Client: Which surface of the target does this antibody cover?

Consultant: It lies across a short helix and the loop after it, and reaches onto the neighbouring strands. The target is the sulfur carrier subunit of molybdopterin synthase from Gammaproteobacteria. The structures, and whether each change helps or hurts binding, are computed predictions that no measurement has confirmed.

Client: The target sequence is: MIKVLFFARVRDQVGCNELEVELPDTVSNVGAFTDLLKSRNQACRDALSNPNILVAVNQEMASSQTTVEDGDEIAYFPPVTGG

The starting antibody Fv is: VH: EVQLVESGGGLVQPGGSLRLSCAASGFTIDGKLLNWVRQAPGKGLEWVGEIESKAYGYTTHYAESVKGRFTISRDDSKNSLYLQMNSLKTEDTAVYYCARLGGYDGTDDQDDDDSAPWGQGTTVTVSS VL: DIVMTQTPLSLSVTPGQPASISCKSSQSLWEPARWSELNWVLQKPGQSPQRLIYEAGNRSSGVPDRFSGSGSGTDFTLKISRVEAEDVGVYYCMQDFTDYTFGQGTKLEIK

Predicted starting complex, target first:
């Protein structure tokens, strides 16, 4: 199971704080996992299709190529806008 | 104008029940996270609970102090949020607010000044 | 579970002077990209709360630029560069990283 966290406006757009999602054997990186979430419902598709959304795996900044494994925590959040 | 209006507060004895309502106008609650927050007399704000959107089966989360006694529900077709309070205790005496605590509007700066609205509150008094 | 601790709990300020309120969380509210799930809420006398700051440093619509938020992780600050009479009320920090927790509040008064 993957623990998925949504912060700030991503959380508001998605309509939930967190999910637990089964990790299919065919999904091995953030890009593929994000596509899996987008297929889940329209709110996820709309929120996560924004190219400015950042992702972290186990609290480390990640890219679409970053490996995901069972038990990981993946967070989606917007970039810092102010100071 | 974006607005949340609570109703249903009143005086109730310990062990009793009340149902609060929150009517939204100026925006639709469909797809959004919604919250209840309370404030005991002379005290600070305390989060009560949250309800997720229909896409997630209306899953609810509660503060430990109310878990098992309070139930949040929503009716998206009536643009309304509800709080069922059972087994009330004197420490539940408070003003109860509904709110979008983490609300954002990502697309239109000119019309989104109330993206995180709070209602005006409804008073619940639990007293013997 | 996350405890939010505000200092001071009360603040009396001469109009036109700066004010600063500290908020500490019992655990990190997220630090990657220096981003944290921390909000500031103001409750003016006789009114409902209203959000001032979200994501630690972003002003909500209509909030004057004399209000600024800063910090990340566990330590956060709200600053008012020049206090005005309309700024009186109780200021709460609120974390929205795991569920929601408010600080105790800081009452700001004009002396």

How do we refer to positions?

Consultant: Numbering runs sequentially along each chain, without an antibody scheme. Binder residues are marked heavy or light, and all others are the target's. Each mutant is built on and compared with the incumbent, the best design so far.

Client: What does light T98R do?

Consultant: Light Thr98, in CDR-L3, has no stable contact with the target. The mutant ranks higher and becomes the incumbent. The arginine forms a salt bridge with Glu73, which probably outweighs its closeness to the positive Lys3. Heavy-chain contacts with Asp12, Asn41 and Cys44 also appear.

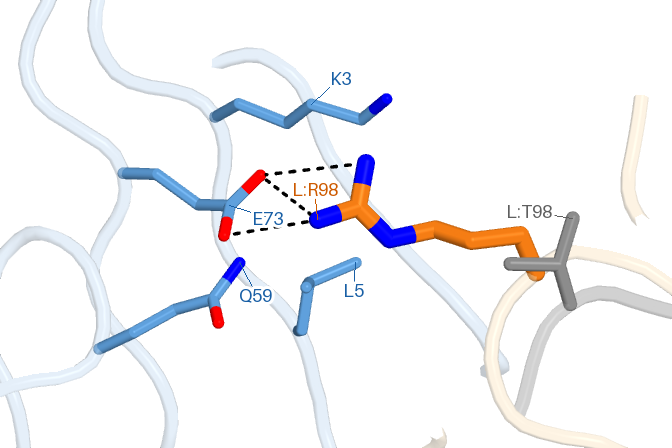
Light T98R is shown near Lys3 and Glu73, with the old side chain gray, the new one orange and target residues blue. Dashes in these pictures mark polar contacts in a single prediction; only those that persist from model to model count as bonds in the text.

Client: How about heavy E52G with heavy Y56N?

Consultant: Both sit in CDR-H2. Heavy Glu52 rests against Cys16, while heavy Tyr56 hydrogen-bonds to the Val14 backbone and lies against Val14, Gly15, Cys16, Leu19 and Cys44. This pair ranks far higher, and both replacements carry forward. The glycine only grazes Gly15. The asparagine keeps the Val14 bond and the Cys16 contact and adds a hydrogen bond to Asn41, as does the backbone of heavy Ala55. Smaller residues may let the loop settle against Asn41, though neither replacement can be credited alone.

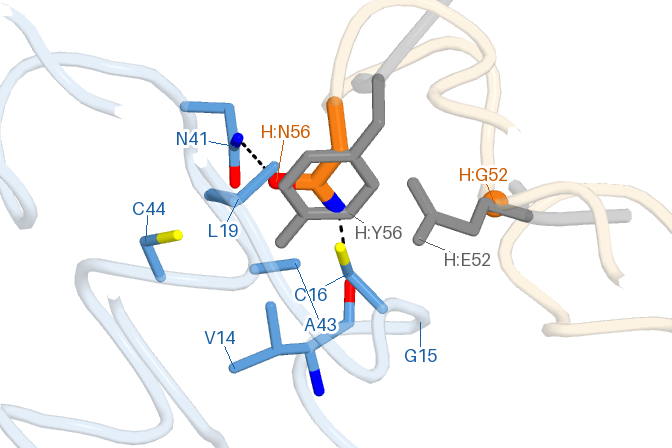
Heavy E52G and Y56N are shown with Val14, Gly15, Cys16 and Asn41.

Client: What happens with heavy N56Y and heavy G103Y?

Consultant: Heavy Asn56 links Val14 and Asn41, and heavy Gly103, in CDR-H3, just brushes Asp12. The mutant ranks lower. Heavy Tyr56 regains its broad contact, but the hydrogen bonds to Asn41 disappear, and heavy Tyr103 still only brushes Asp12. Those bonds may matter more than covered surface, although losing a flexible glycine could also cost something.

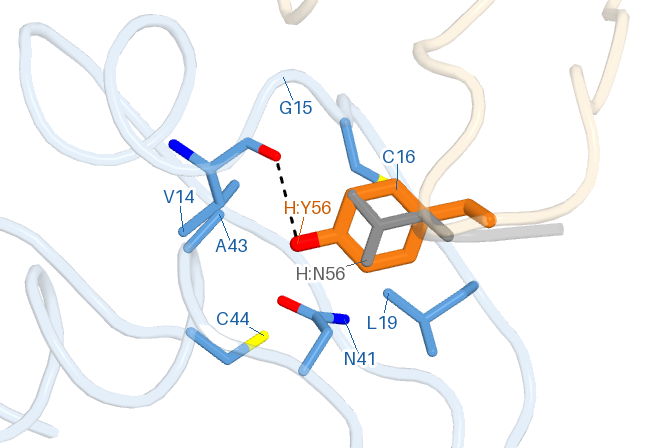
Heavy N56Y is shown with Val14, Cys16, Leu19 and Asn41.

Client: And light D96E together with light R98V?

Consultant: In CDR-L3, light Asp96 holds Arg11 by a salt bridge and a backbone hydrogen bond, and light Arg98 pairs with Glu73. Against the incumbent, this ranks far lower. Glutamate preserves the Arg11 interactions, whereas valine makes no lasting contact. The missing Glu73 bridge is the likelier cause, but the longer acid may also fit less comfortably.

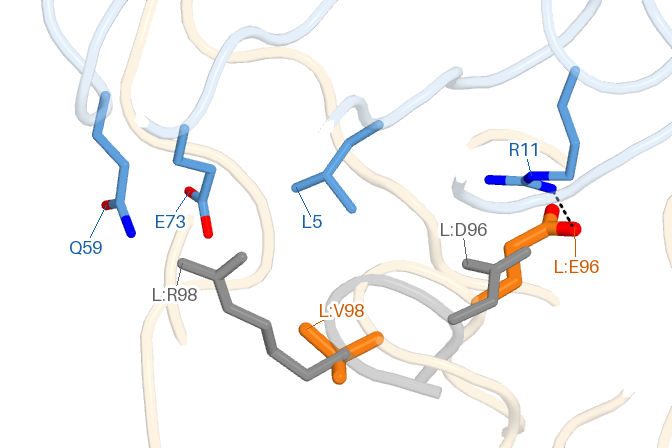
Light D96E and R98V appear with Arg11 and Glu73.

Client: What about heavy N56D alone?

Consultant: Heavy Asn56 touches Cys16 and hydrogen-bonds to Asn41 and the Val14 backbone. Aspartate ranks far lower. It keeps the Cys16 contact but loses the hydrogen bonds. Its shape is nearly the same, yet its side chain cannot donate a hydrogen bond, which suggests that this site favors a neutral amide.

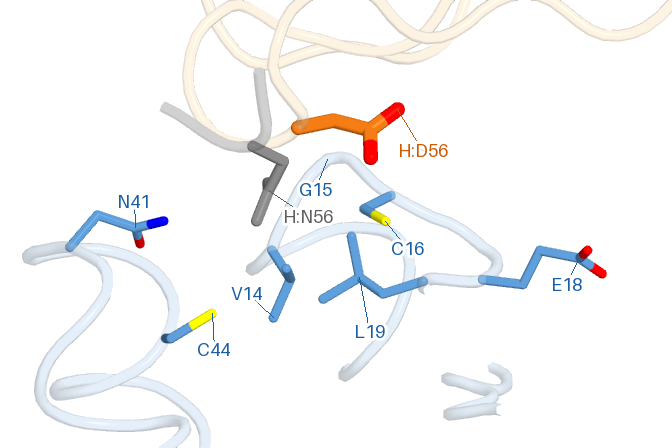
Heavy N56D is drawn beside Val14, Cys16 and Asn41.

Client: Where does heavy T59H with heavy Y104K land?

Consultant: Heavy Thr59, in CDR-H2, grazes Cys16, Glu18 and Leu19. Heavy Tyr104, in CDR-H3, rests on Ala8, Arg9 and Asp12, and its backbone hydrogen-bonds to Asp12. The pair ranks lower. Histidine only skims Glu18, and lysine hardly reaches Asp12 despite their opposite charges. Losing the ring's packing along the helix may explain the drop, though the histidine could share the blame.

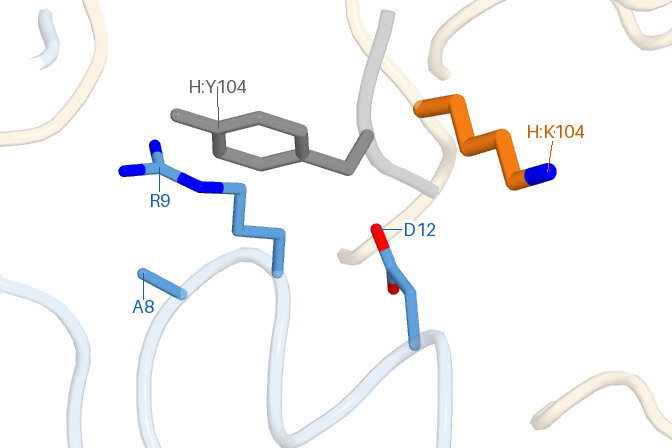
Heavy Y104K is shown with Ala8, Arg9 and Asp12.

Client: How does light W30E fare?

Consultant: Light Trp30, in CDR-L1, spreads over target residues Phe7, Ala56, Gln59, Ala75 and Phe77. The mutant ranks about level, so the incumbent stays. The glutamate finds no steady partner, but light Glu31 now meets Phe7 and Phe77, and light Pro32 meets Glu60. The loop seems able to compensate for the missing ring.

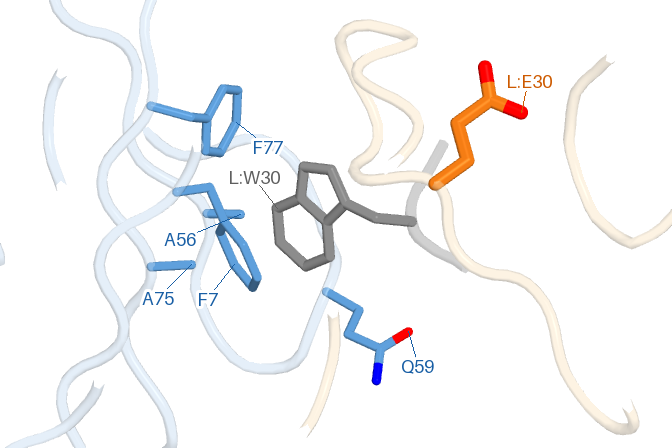
Light W30E is shown with Phe7, Gln59 and Phe77.

Client: What comes of heavy N56K?

Consultant: This replaces the asparagine that sits against Cys16 and bonds to Val14 and Asn41. The result ranks far lower. The prediction cannot place this mutant reliably, so its contacts are unknown. A long, charged side chain plausibly cannot reproduce the amide's hydrogen bonds.

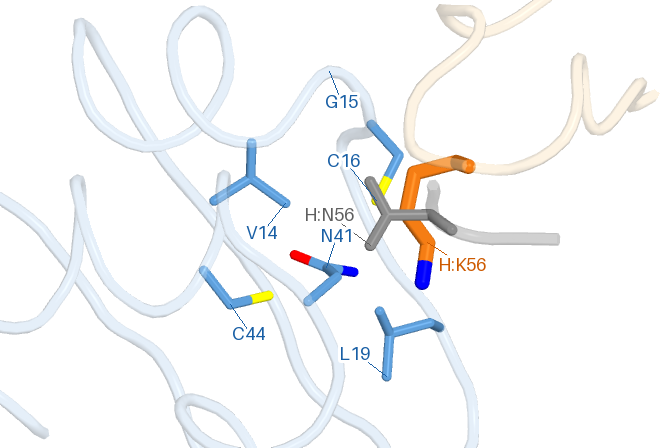
Heavy N56K is drawn with Val14, Cys16 and Asn41.

Client: What about light W35S with light A56D?

Consultant: Light Trp35, in CDR-L1, lies against Ala8, Pro78, Pro79 and Val80 and hydrogen-bonds to the Pro78 backbone. Light Ala56, in CDR-L2, has no regular contact. The mutant ranks higher and takes over as incumbent. Neither new residue engages the target consistently, though light Arg34 now reaches Val80. The contacts do not explain the gain, and the two replacements cannot be separated.

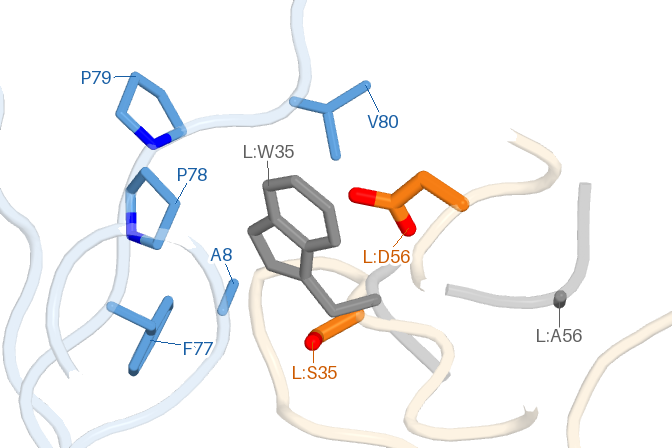
Light W35S and A56D appear with Ala8, Pro78, Pro79 and Val80.

Client: And heavy N56F plus light R34A?

Consultant: Heavy Asn56 still bonds to Val14 and Asn41, and light Arg34, in CDR-L1, leans on Val80. This combination ranks lower. Phenylalanine touches Val14, Cys16, Leu19, Asn41 and Cys44 without hydrogen bonding, and the alanine meets Phe77. Heavy Glu50 also loses its hydrogen bond to Asn17. A ring again seems a poor substitute for the amide, though the light-chain replacement may contribute.

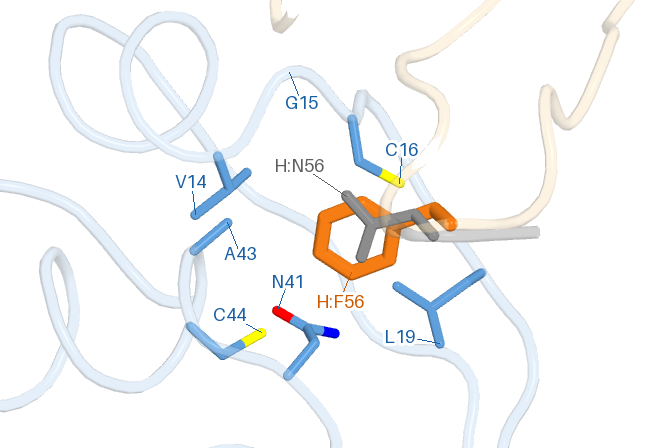
Heavy N56F is shown with Val14, Leu19, Asn41 and Cys44.

Client: How do heavy D105R and light D96I compare with the incumbent?

Consultant: Heavy Asp105, in CDR-H3, skims Arg9, while light Asp96 forms a salt bridge with Arg11. Together the replacements rank far lower. The new arginine makes a backbone hydrogen bond to Arg9. Isoleucine keeps the backbone bond to Arg11 but cannot pair with its charge, and the bridge from heavy Arg100 to Asp12 also goes. Losing charge pairs along the helix is the probable cost.

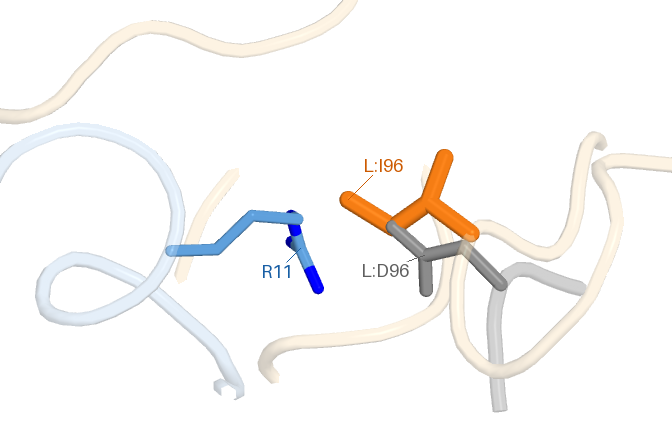
Light D96I is drawn beside Arg11.

Client: What does heavy A55L do?

Consultant: Heavy Ala55, in CDR-H2, sits against Asn41 and bonds to it through its backbone. With leucine, the design ranks lower. The larger side chain reaches Cys16 and Leu19 as well as Asn41, but the binder shifts, and heavy Asn56 trades the Val14 backbone for that of Glu18. The extra bulk probably pushes the loop out of its preferred position.

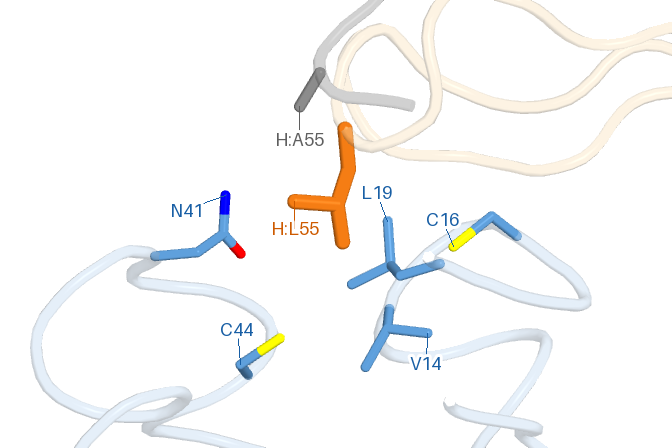
Heavy A55L is shown near Cys16, Leu19 and Asn41, with the old binder laid onto the new pose.

Client: How about heavy G52H with light F97P?

Consultant: Heavy Gly52 has only glancing contact with Gly15, and light Phe97, in CDR-L3, rests on Phe7. The mutant ranks far lower. Histidine meets Cys16 and proline still touches Phe7, but the binder moves, losing the hydrogen bonds from heavy Asn56 to Asn41 and from the light Asp96 backbone to Arg11. Histidine's bulk, proline's rigid backbone or both could be responsible.

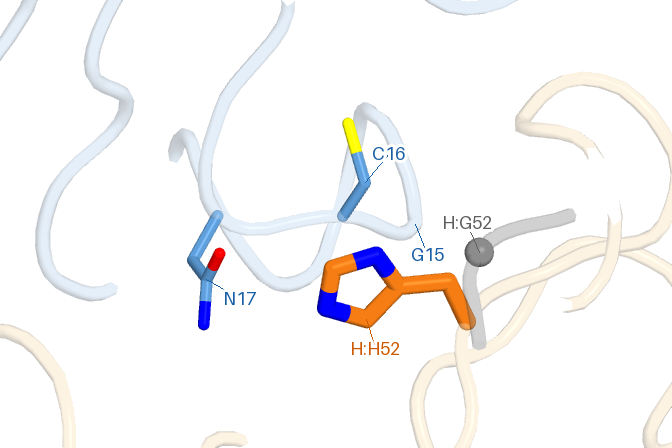
Heavy G52H appears with Gly15, Cys16 and Asn17.

Client: And heavy L33Y with heavy T59F?

Consultant: Heavy Leu33, in CDR-H1, nestles among Arg11, Gly15, Cys16 and Asn17, while heavy Thr59, in CDR-H2, touches Leu19. This pair ranks far lower. No dependable arrangement of the complex emerges, so crowding by the larger rings is only a guess.

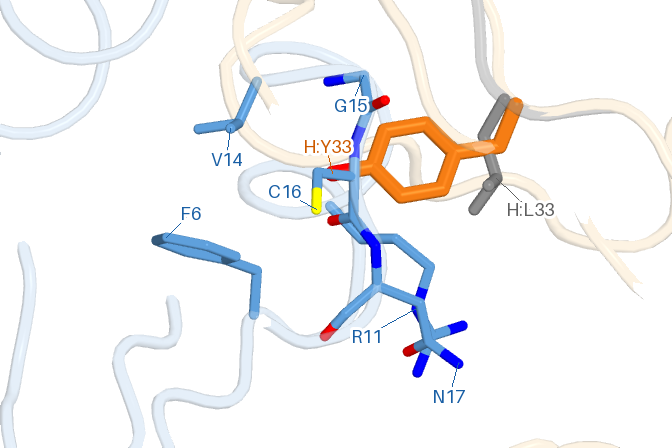
Heavy L33Y is shown near Arg11, Gly15, Cys16 and Asn17, with the mutant laid onto the earlier design's pose.

Client: What happens with heavy Y104S and light E37G?

Consultant: Heavy Tyr104 lies along Ala8, Arg9 and Asp12, with hydrogen bonds to Arg9 and Asp12. Light Glu37, in CDR-L1, touches Phe7 and pairs with Arg11. The mutant ranks far lower than the incumbent. Serine retains only contact with Arg9, and glycine holds nothing steadily. Both replacements remove interactions with the helix, so either could account for the drop.

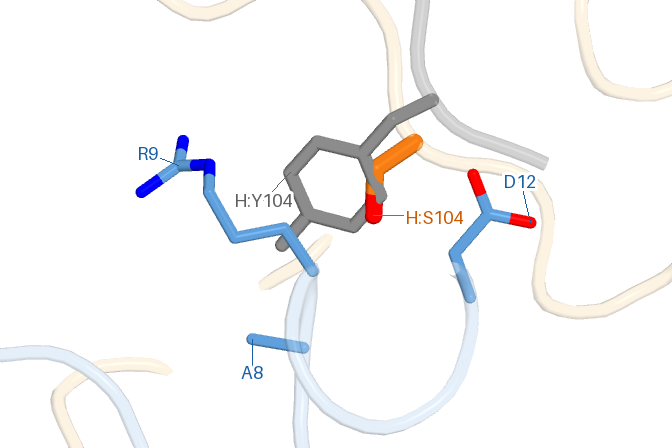
Heavy Y104S is drawn with Ala8, Arg9 and Asp12.

Client: What about light Y100F?

Consultant: Light Tyr100, in CDR-L3, makes faint contact with Arg11 and Asn17. Removing its hydroxyl ranks lower. Phenylalanine merely brushes Asn17. The hydroxyl may suit these polar surroundings, but such marginal contacts offer no clear explanation.

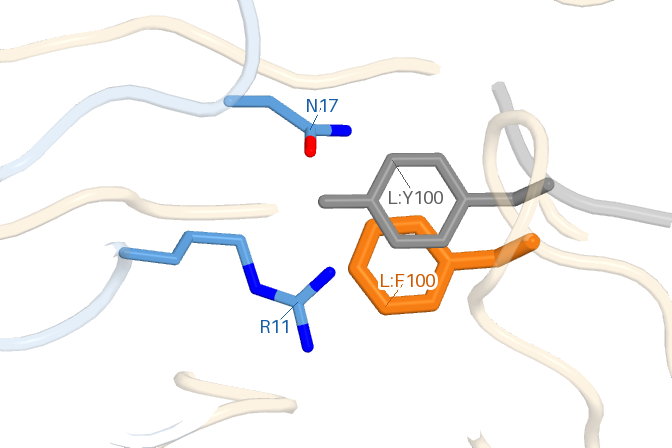
Light Y100F is shown beside Arg11 and Asn17.

Client: Which design comes out best overall?

Consultant: The one carrying heavy E52G and Y56N with light W35S, A56D and T98R. It ranks far higher than the start in predicted binding, and its interface is modelled with confidence.

Its sequence is: VH: EVQLVESGGGLVQPGGSLRLSCAASGFTIDGKLLNWVRQAPGKGLEWVGEIGSKANGYTTHYAESVKGRFTISRDDSKNSLYLQMNSLKTEDTAVYYCARLGGYDGTDDQDDDDSAPWGQGTTVTVSS VL: DIVMTQTPLSLSVTPGQPASISCKSSQSLWEPARSSELNWVLQKPGQSPQRLIYEDGNRSSGVPDRFSGSGSGTDFTLKISRVEAEDVGVYYCMQDFRDYTFGQGTKLEIK

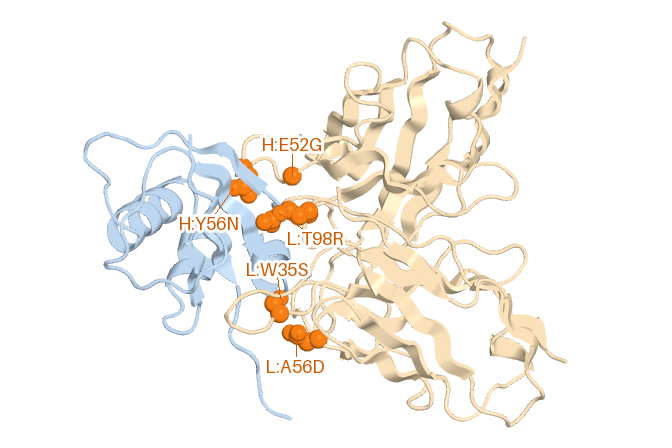
The whole final complex is shown with the target pale blue, the binder pale orange and the side chains that differ from the start as orange spheres.

Client: So what does this target want from a binder?

Consultant: The predictions favor matched charges: acids at light 37, 55 and 96 around Arg11, arginine at heavy 100 opposite Asp12, and arginine at light 98 opposite Glu73. They also favor a compact CDR-H2, with glycine at heavy 52, alanine at heavy 55 and especially asparagine at heavy 56 to link the Val14 backbone with Asn41. Leucine at heavy 33, tyrosine at heavy 104 and phenylalanine at light 97 supply close packing, though the evidence for each comes from paired replacements. Tyrosine is preferred to phenylalanine at light 100, while the tryptophans at light 30 and 35 each appear dispensable. The changes to avoid are charges or rings at heavy 56, added bulk facing the Gly15 to Asn17 loop, and anything that gives up the salt bridges to Arg11 or Glu73.